Client: The target is Antitoxin, with this sequence: MRVELVTTLKRQATKILADLHISKEPVLITEHGQPSAYLVDVDDYEFMQQRMAILEGVARGEQAIKNGNTFSNQDAKDKMSKWLK

The starting minibinder is: SEEERDKKIFGEFLKIVKEFDKKKGKSKEDRKEFVEKFIKLLNKTKASPKLISIMVEIAEQFLQ

Co-folded model of the target and the binder:
């Protein structure tokens, strides 16, 4: 993880953002030697949110399979029908 | 093989999820459109019951 001072960010924002978008490595911004914020590539942030929801769904589906509870095609359609109203 | 077929089906499903996730506000109409696309995928494919269970759980995570 890269660490940068807030004063460096102020002077070199365009360069830091360009490097961030290329490397995808988050940047920790410090103020007075204290952690203050993370800069994260916007596409990586959105992907992380999407990946968390997918992983939660996979985990729940695998738990259901382990418990012997699987969906037929019709079961899935029935469960989704409330969203079609 | 069933595994390769399921992998292809899951890939198509994830494209539908990604399109829905990009929508801002996620209106009732957006949710309906997503579910309609998911049902169309189920109708045109022979996903295994295990894959169907996973896809349903993912769909619910995004629909809530």
């Amino acid at each position: 993880m890269r660490v940068e001072l807030v004063t460096t960010l102020k002077r070199q924002a365009t360069k830091i953002l360009a490097d961030l978008h290329i490397s995808k490595e988050p940047v920790l911004i410090t103020e007075h030697g204290q952690p203050s914020a993370y800069l994260v590539d916007v596409d990586d942030y959105e992907f992380m949110q999407q990946r968390m929801a997918i992983l939660e769904g996979v985990a729940r589906g695998e738990q259901a399979i382990k418990n012997g509870n699987t969906f037929s095609n019709q079961d899935a359609k029935d469960k989704m029908s409330k969203w079609l109203k | 093989s069933e595994e390769e077929r399921d992998k292809k089906i899951f890939g198509e499903f994830l494209k539908i999820v990604k399109e829905f996730d990009k929508k801002k506000g996620k209106s009732k109409e957006d949710r309906k459109e997503f579910v309609e696309k998911f049902i169309k995928l189920l109708n045109k494919t022979k996903a295994s019951p295990k894959l169907i269970s996973i896809m349903v759980e993912i769909a619910e995570q995004f629909l809530q």

Consultant: All structures and outcomes here are computed from models of the binding interface, not measured.

Client: Does mutating the binder with p.Arg31Leu and p.Lys50Leu raise binding?

Consultant: It doesn't; predicted binding falls, so the starting design stays. There, Arg31 lies against target Trp83 and Lys50 against target Ile65. The mutant cannot be placed reliably, so its contacts offer no explanation.

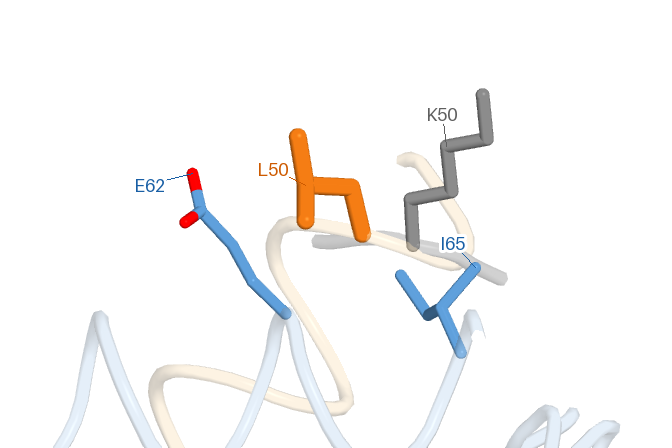
Binder p.Lys50Leu beside target Glu62 and Ile65, with the old side chain gray, the new one orange and target residues blue. The close-ups each come from a single predicted structure, whose polar contacts are dashed; the text goes by what most predictions agree on, which may be fewer bonds.

Client: What verdict would you give p.Arg31Lys with p.Val56Trp?

Consultant: Very favourable; predicted binding rises sharply, and both carry forward. Lys31 still meets target Trp83, while Trp56 keeps target Phe71 and Lys79 and trades Ala76 for Met80. Binder Asp21 gains a hydrogen bond to target Gln50, although binder Glu60 loses its salt bridge to Lys79. Better nonpolar packing may contribute, but neither mutation is tested alone.

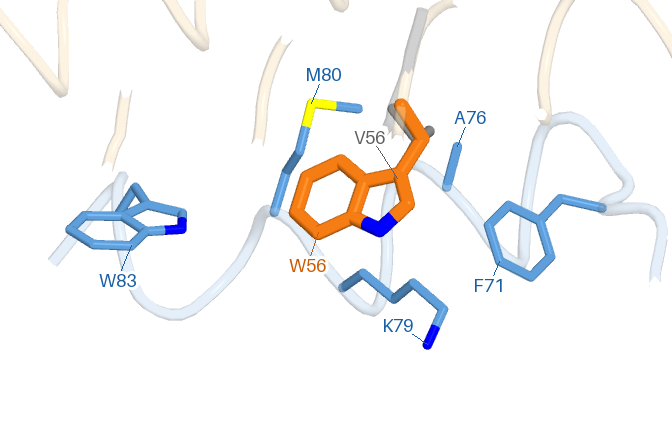
Binder p.Val56Trp among target Phe71, Ala76, Lys79, Met80 and Trp83.

Client: True or false: p.Asp21His with p.Ile52Asp costs binding, compared with the best design so far.

Consultant: True; the predicted loss is large, and no trustworthy pose emerges. Asp21 supplies the bond to target Gln50, and Ile52 covers target Phe71, Ser72 and Asn73. Burying a charge there is plausibly costly.

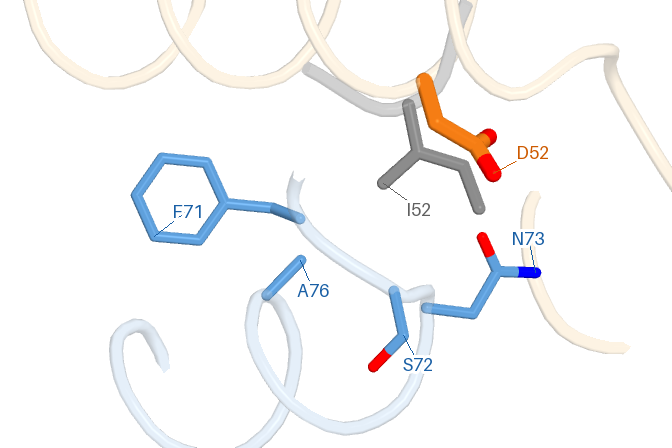
Binder p.Ile52Asp near target Phe71, Ser72 and Asn73.

Client: Is p.Ile54His with p.Glu57Thr deleterious?

Consultant: Yes, severely so in the prediction. Binder Ile54 fits against target Val58, Gly61 and Ile65, and Glu57 against target Gly57, Arg60 and Gly61. A polar ring may suit the first patch poorly, but the mutant's placement is uncertain.

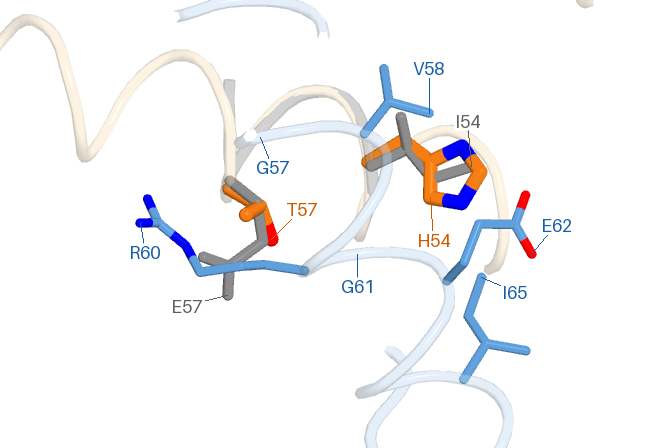
Binder p.Ile54His and p.Glu57Thr facing target Gly57, Val58, Arg60, Gly61 and Ile65.

Client: Say whether p.Pro49Glu with p.Gln61Met raises binding.

Consultant: It does in the model, and both join the best design so far. Pro49 only grazes target Thr70 and Phe71, whereas Glu49 rests on Phe71 and Ser72. Met61 keeps glutamine's contacts with target Ala53 and Glu56 and adds Arg60. Both flexible side chains may fit the surface more closely.

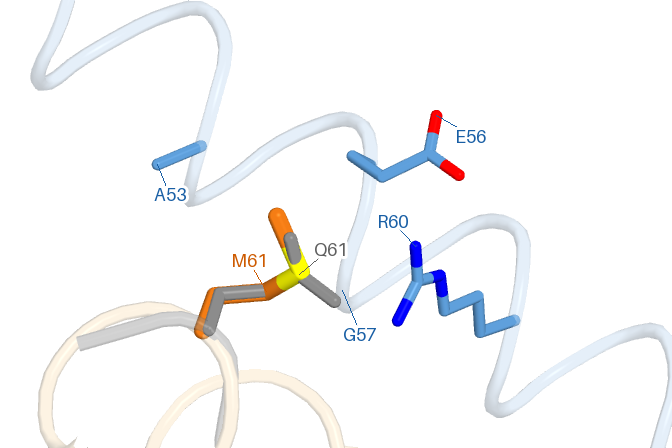
Binder p.Gln61Met beside target Ala53, Glu56 and Arg60.

Client: What is your verdict on p.Lys32Ile with p.Ile54Asp?

Consultant: Very unfavourable; predicted binding drops steeply, with no dependable pose. Lys32 normally touches target Leu84. Asp54 would bring a charge to nonpolar target Val58 and Ile65, near acidic Glu62, a likely but unproven cause.

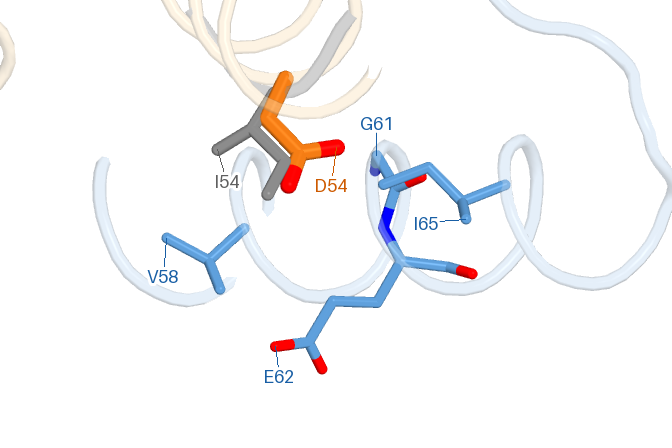
Binder p.Ile54Asp, laid onto the earlier design's pose, near target Val58, Glu62 and Ile65.

Client: True or false: p.Ile58Thr with p.Leu63Tyr costs binding.

Consultant: True, modelled binding is lower. Thr58 keeps target Ile54 and Gly57 but swaps packing against Val58 for a hydrogen bond to its backbone. Tyr63 stays on target Trp83 and bonds to its backbone too. These bonds may not repay the cost of taking polar groups out of water.

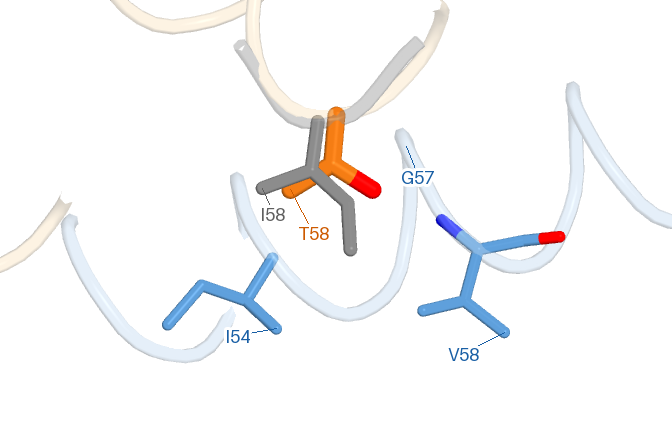
Binder p.Ile58Thr against target Ile54, Gly57 and Val58.

Client: Is p.Glu49Thr with p.Lys50Leu deleterious?

Consultant: Yes, the computed loss is large. Thr49 keeps target Phe71 but shifts from Ser72 to Thr70. Leu50 meets target Ile65 as lysine does, yet binder Ile54 loses that residue and binder Ile58 loses target Val58, suggesting looser central packing.

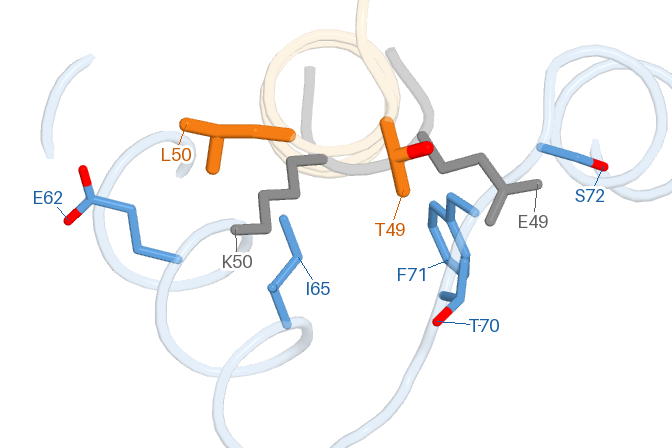
Binder p.Glu49Thr and p.Lys50Leu near target Ile65, Thr70, Phe71 and Ser72.

Client: Does p.Lys18Glu with p.Phe62Tyr raise binding?

Consultant: It doesn't; it lowers predicted binding. Phe62 spans target Gln50, Ala53 and Ile54, while Tyr62 retains only Ala53, perhaps because its hydroxyl is hard to accommodate. Binder position 18 makes little contact either way.

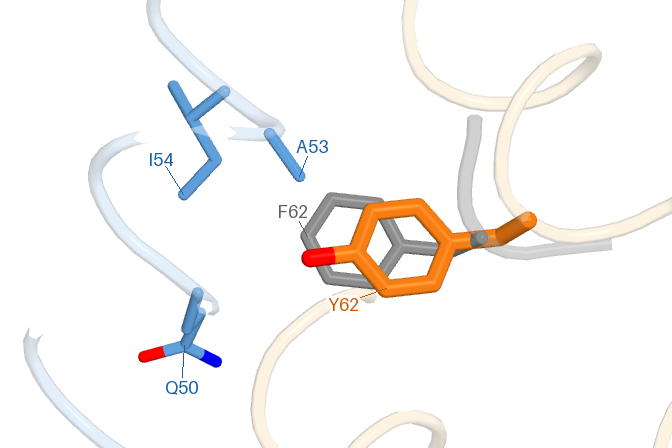
Binder p.Phe62Tyr beside target Gln50, Ala53 and Ile54.

Client: How would you judge p.Lys18Leu with p.Asp21Leu?

Consultant: Unfavourable; expected binding goes down. Leu21 still touches target Gln50 but cannot form aspartate's hydrogen bond. Leu18 merely brushes target Ile54, which binder Leu14 no longer reaches, so the added hydrophobicity seems to buy little.

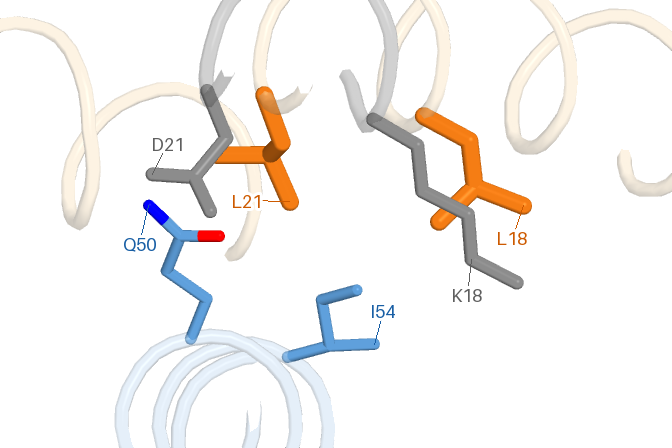
Binder p.Asp21Leu and p.Lys18Leu near target Gln50 and Ile54.

Client: True or false: p.Trp56Val with p.Glu57Tyr costs binding.

Consultant: False; predicted binding improves, making this the best design so far. The restored Val56 contacts target Ala76 instead of Met80. Tyr57 keeps target Gly57, Arg60 and Gly61 and extends to Ala64 and Phe71. Glycines leave a helix face open, which may suit a broad ring, though the two mutations' effects are not separated.

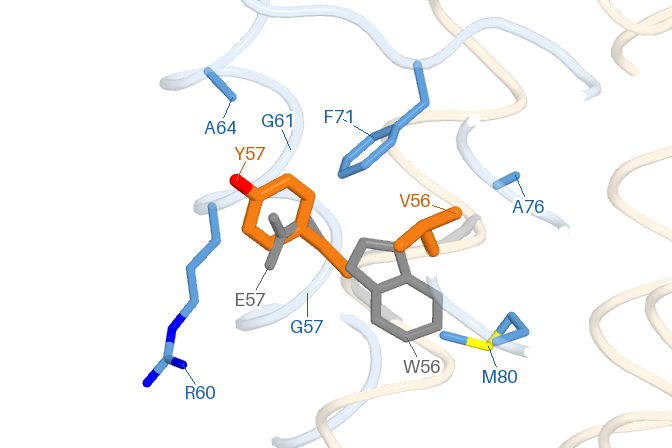
Binder p.Glu57Tyr and p.Trp56Val among target Gly57, Gly61, Ala64, Phe71, Ala76 and Met80.

Client: Is p.Glu49Leu with p.Leu63Ala deleterious?

Consultant: Yes, strongly, by prediction. Leu49 only skims target Phe71 and Ser72, where glutamate sits closely. Ala63 keeps target Trp83 and adds a backbone hydrogen bond, but offers less surface. Binder Ile54 also loses target Ile65, so thinner packing may be responsible.

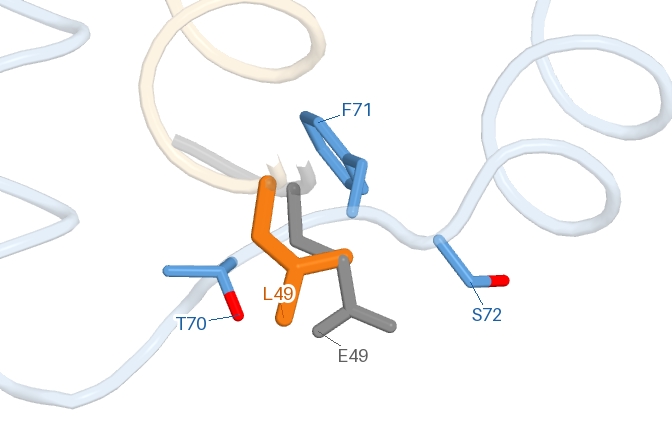
Binder p.Glu49Leu beside target Thr70, Phe71 and Ser72.

Client: Say whether p.Ser53Thr with p.Tyr57Lys raises binding.

Consultant: It doesn't; predicted binding is about flat, and neither is kept. Lys57 gives up target Ala64 and Phe71. Thr53 preserves serine's hydrogen bond to the Phe71 backbone and adds packing against target Ile65, Thr70 and Phe71, possibly compensating.

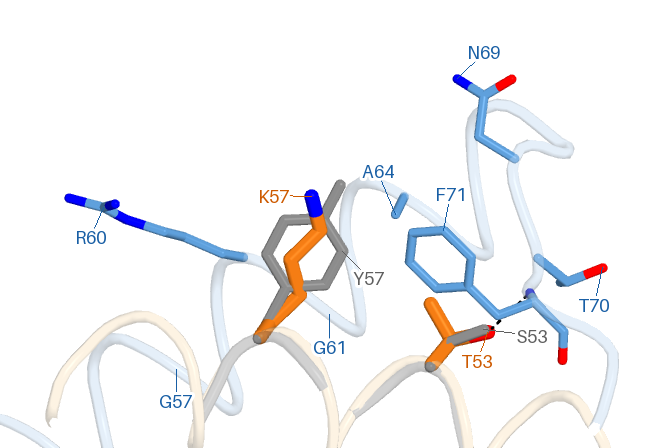
Binder p.Tyr57Lys and p.Ser53Thr near target Arg60, Ala64, Thr70 and Phe71.

Client: What verdict would you give p.Asp21Glu with p.Ile52Tyr?

Consultant: Unfavourable; computed binding declines. Tyr52 retains isoleucine's contacts and adds a hydrogen bond to target Asn73. Glu21 keeps aspartate's charge but loses the bond to target Gln50, suggesting that length matters there.

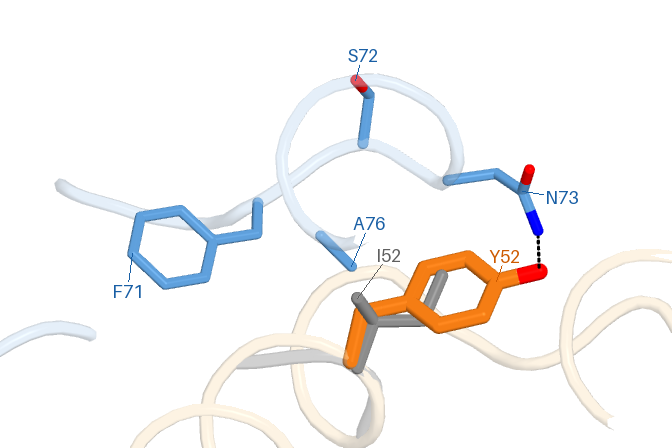
Binder p.Ile52Tyr against target Phe71, Ser72 and Asn73.

Client: True or false: p.Leu14Phe with p.Phe62Ile costs binding.

Consultant: True, some predicted binding is lost. Phe14 meets target Ile54 as leucine does, but Ile62 scarcely reaches target Gln50, Ala53 and Ile54, probably lacking the ring's span. Binder Asp21 also loses its hydrogen bond.

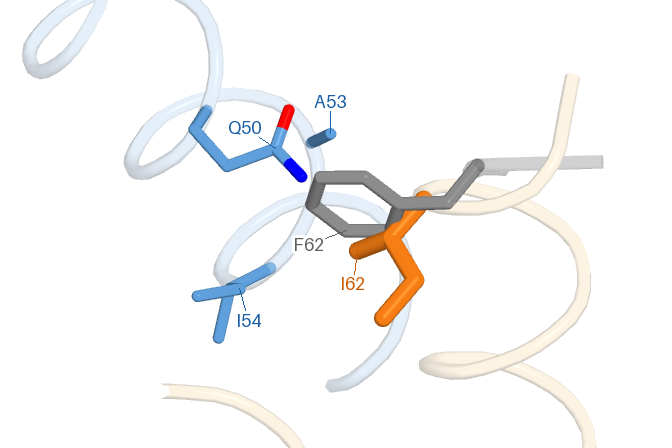
Binder p.Phe62Ile facing target Gln50, Ala53 and Ile54.

Client: Is p.Lys32Arg with p.Glu49Asp deleterious?

Consultant: No, it is predicted to be neutral, and the best design so far stands. Arg32 keeps target Leu84, while the shorter Asp49 holds target Phe71 without Ser72. Both preserve charge, which may explain the tolerance.

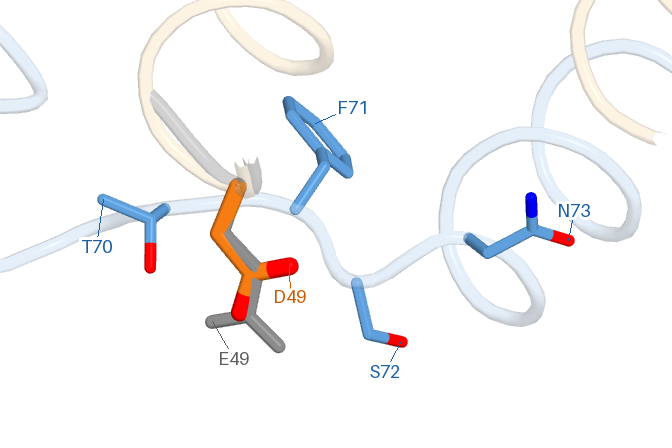
Binder p.Glu49Asp near target Thr70, Phe71 and Ser72.

Client: Does p.Met61Thr with p.Phe62Val raise binding?

Consultant: It doesn't; modelled binding falls sharply. Thr61 loses target Arg60, and of phenylalanine's partners Val62 only brushes target Ala53. Both seem too short, and their branching near the backbone may also disfavour the helix.

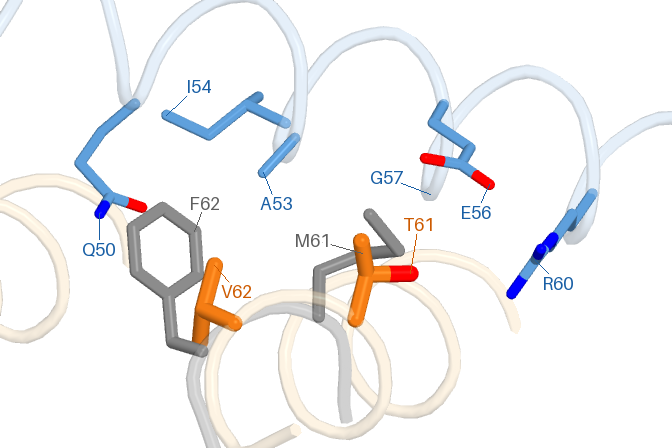
Binder p.Met61Thr and p.Phe62Val along target Gln50, Ala53, Ile54, Glu56 and Arg60.

Client: And your verdict on p.Tyr57Gly with p.Met61Glu?

Consultant: Very unfavourable; predicted binding is much weaker. Glycine removes tyrosine's broad packing and may loosen the binder's helix. Binder Glu61 forms a salt bridge with target Arg60 but sits near target Glu56, inviting repulsion that methionine avoids.

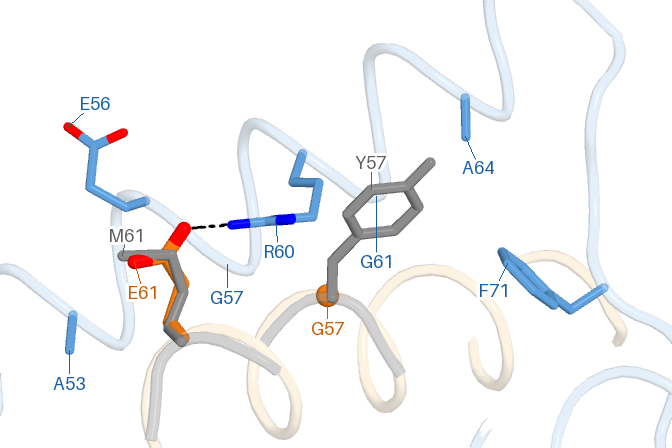
Binder p.Met61Glu and p.Tyr57Gly near target Glu56, Arg60, Ala64 and Phe71.

Client: Which design is best overall?

Consultant: The one carrying p.Arg31Lys, p.Pro49Glu, p.Glu57Tyr and p.Gln61Met, with position 56 back at valine. Its interface is confidently modelled, and its predicted binding is far better than the start's.

Its sequence is: SEEERDKKIFGEFLKIVKEFDKKKGKSKEDKKEFVEKFIKLLNKTKASEKLISIMVYIAEMFLQ

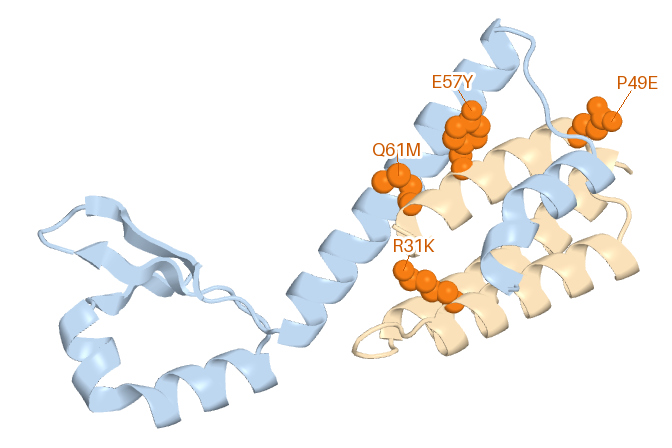
The whole final complex, with the target pale blue, the binder pale orange and side chains that differ from the start as orange spheres.

Client: What does this target want from a binder?

Consultant: The predictions favour close, largely nonpolar packing from the binder's third helix. That means Ile54 and Ile58 around target Val58, Phe62 over target Ala53 and Ile54, and Ile52 and Val56 by target Phe71. They also favour a long side chain at binder position 57, over the target's glycines, and an uncharged methionine at 61. Binder Val35 and Leu63 cover target Trp83.

Around that core, the favoured designs have an acidic residue at 49, Asp21 bonded to target Gln50, and a small hydroxyl side chain at 53 bonded to the backbone of target Phe71. Because the mutations come in pairs, these individual preferences are inferences. The predictions argue against polar residues at binder positions 54 and 58, aspartate at 52, leucine at 50, glycine at 57, and shrinking Phe62 or adding a hydroxyl to it.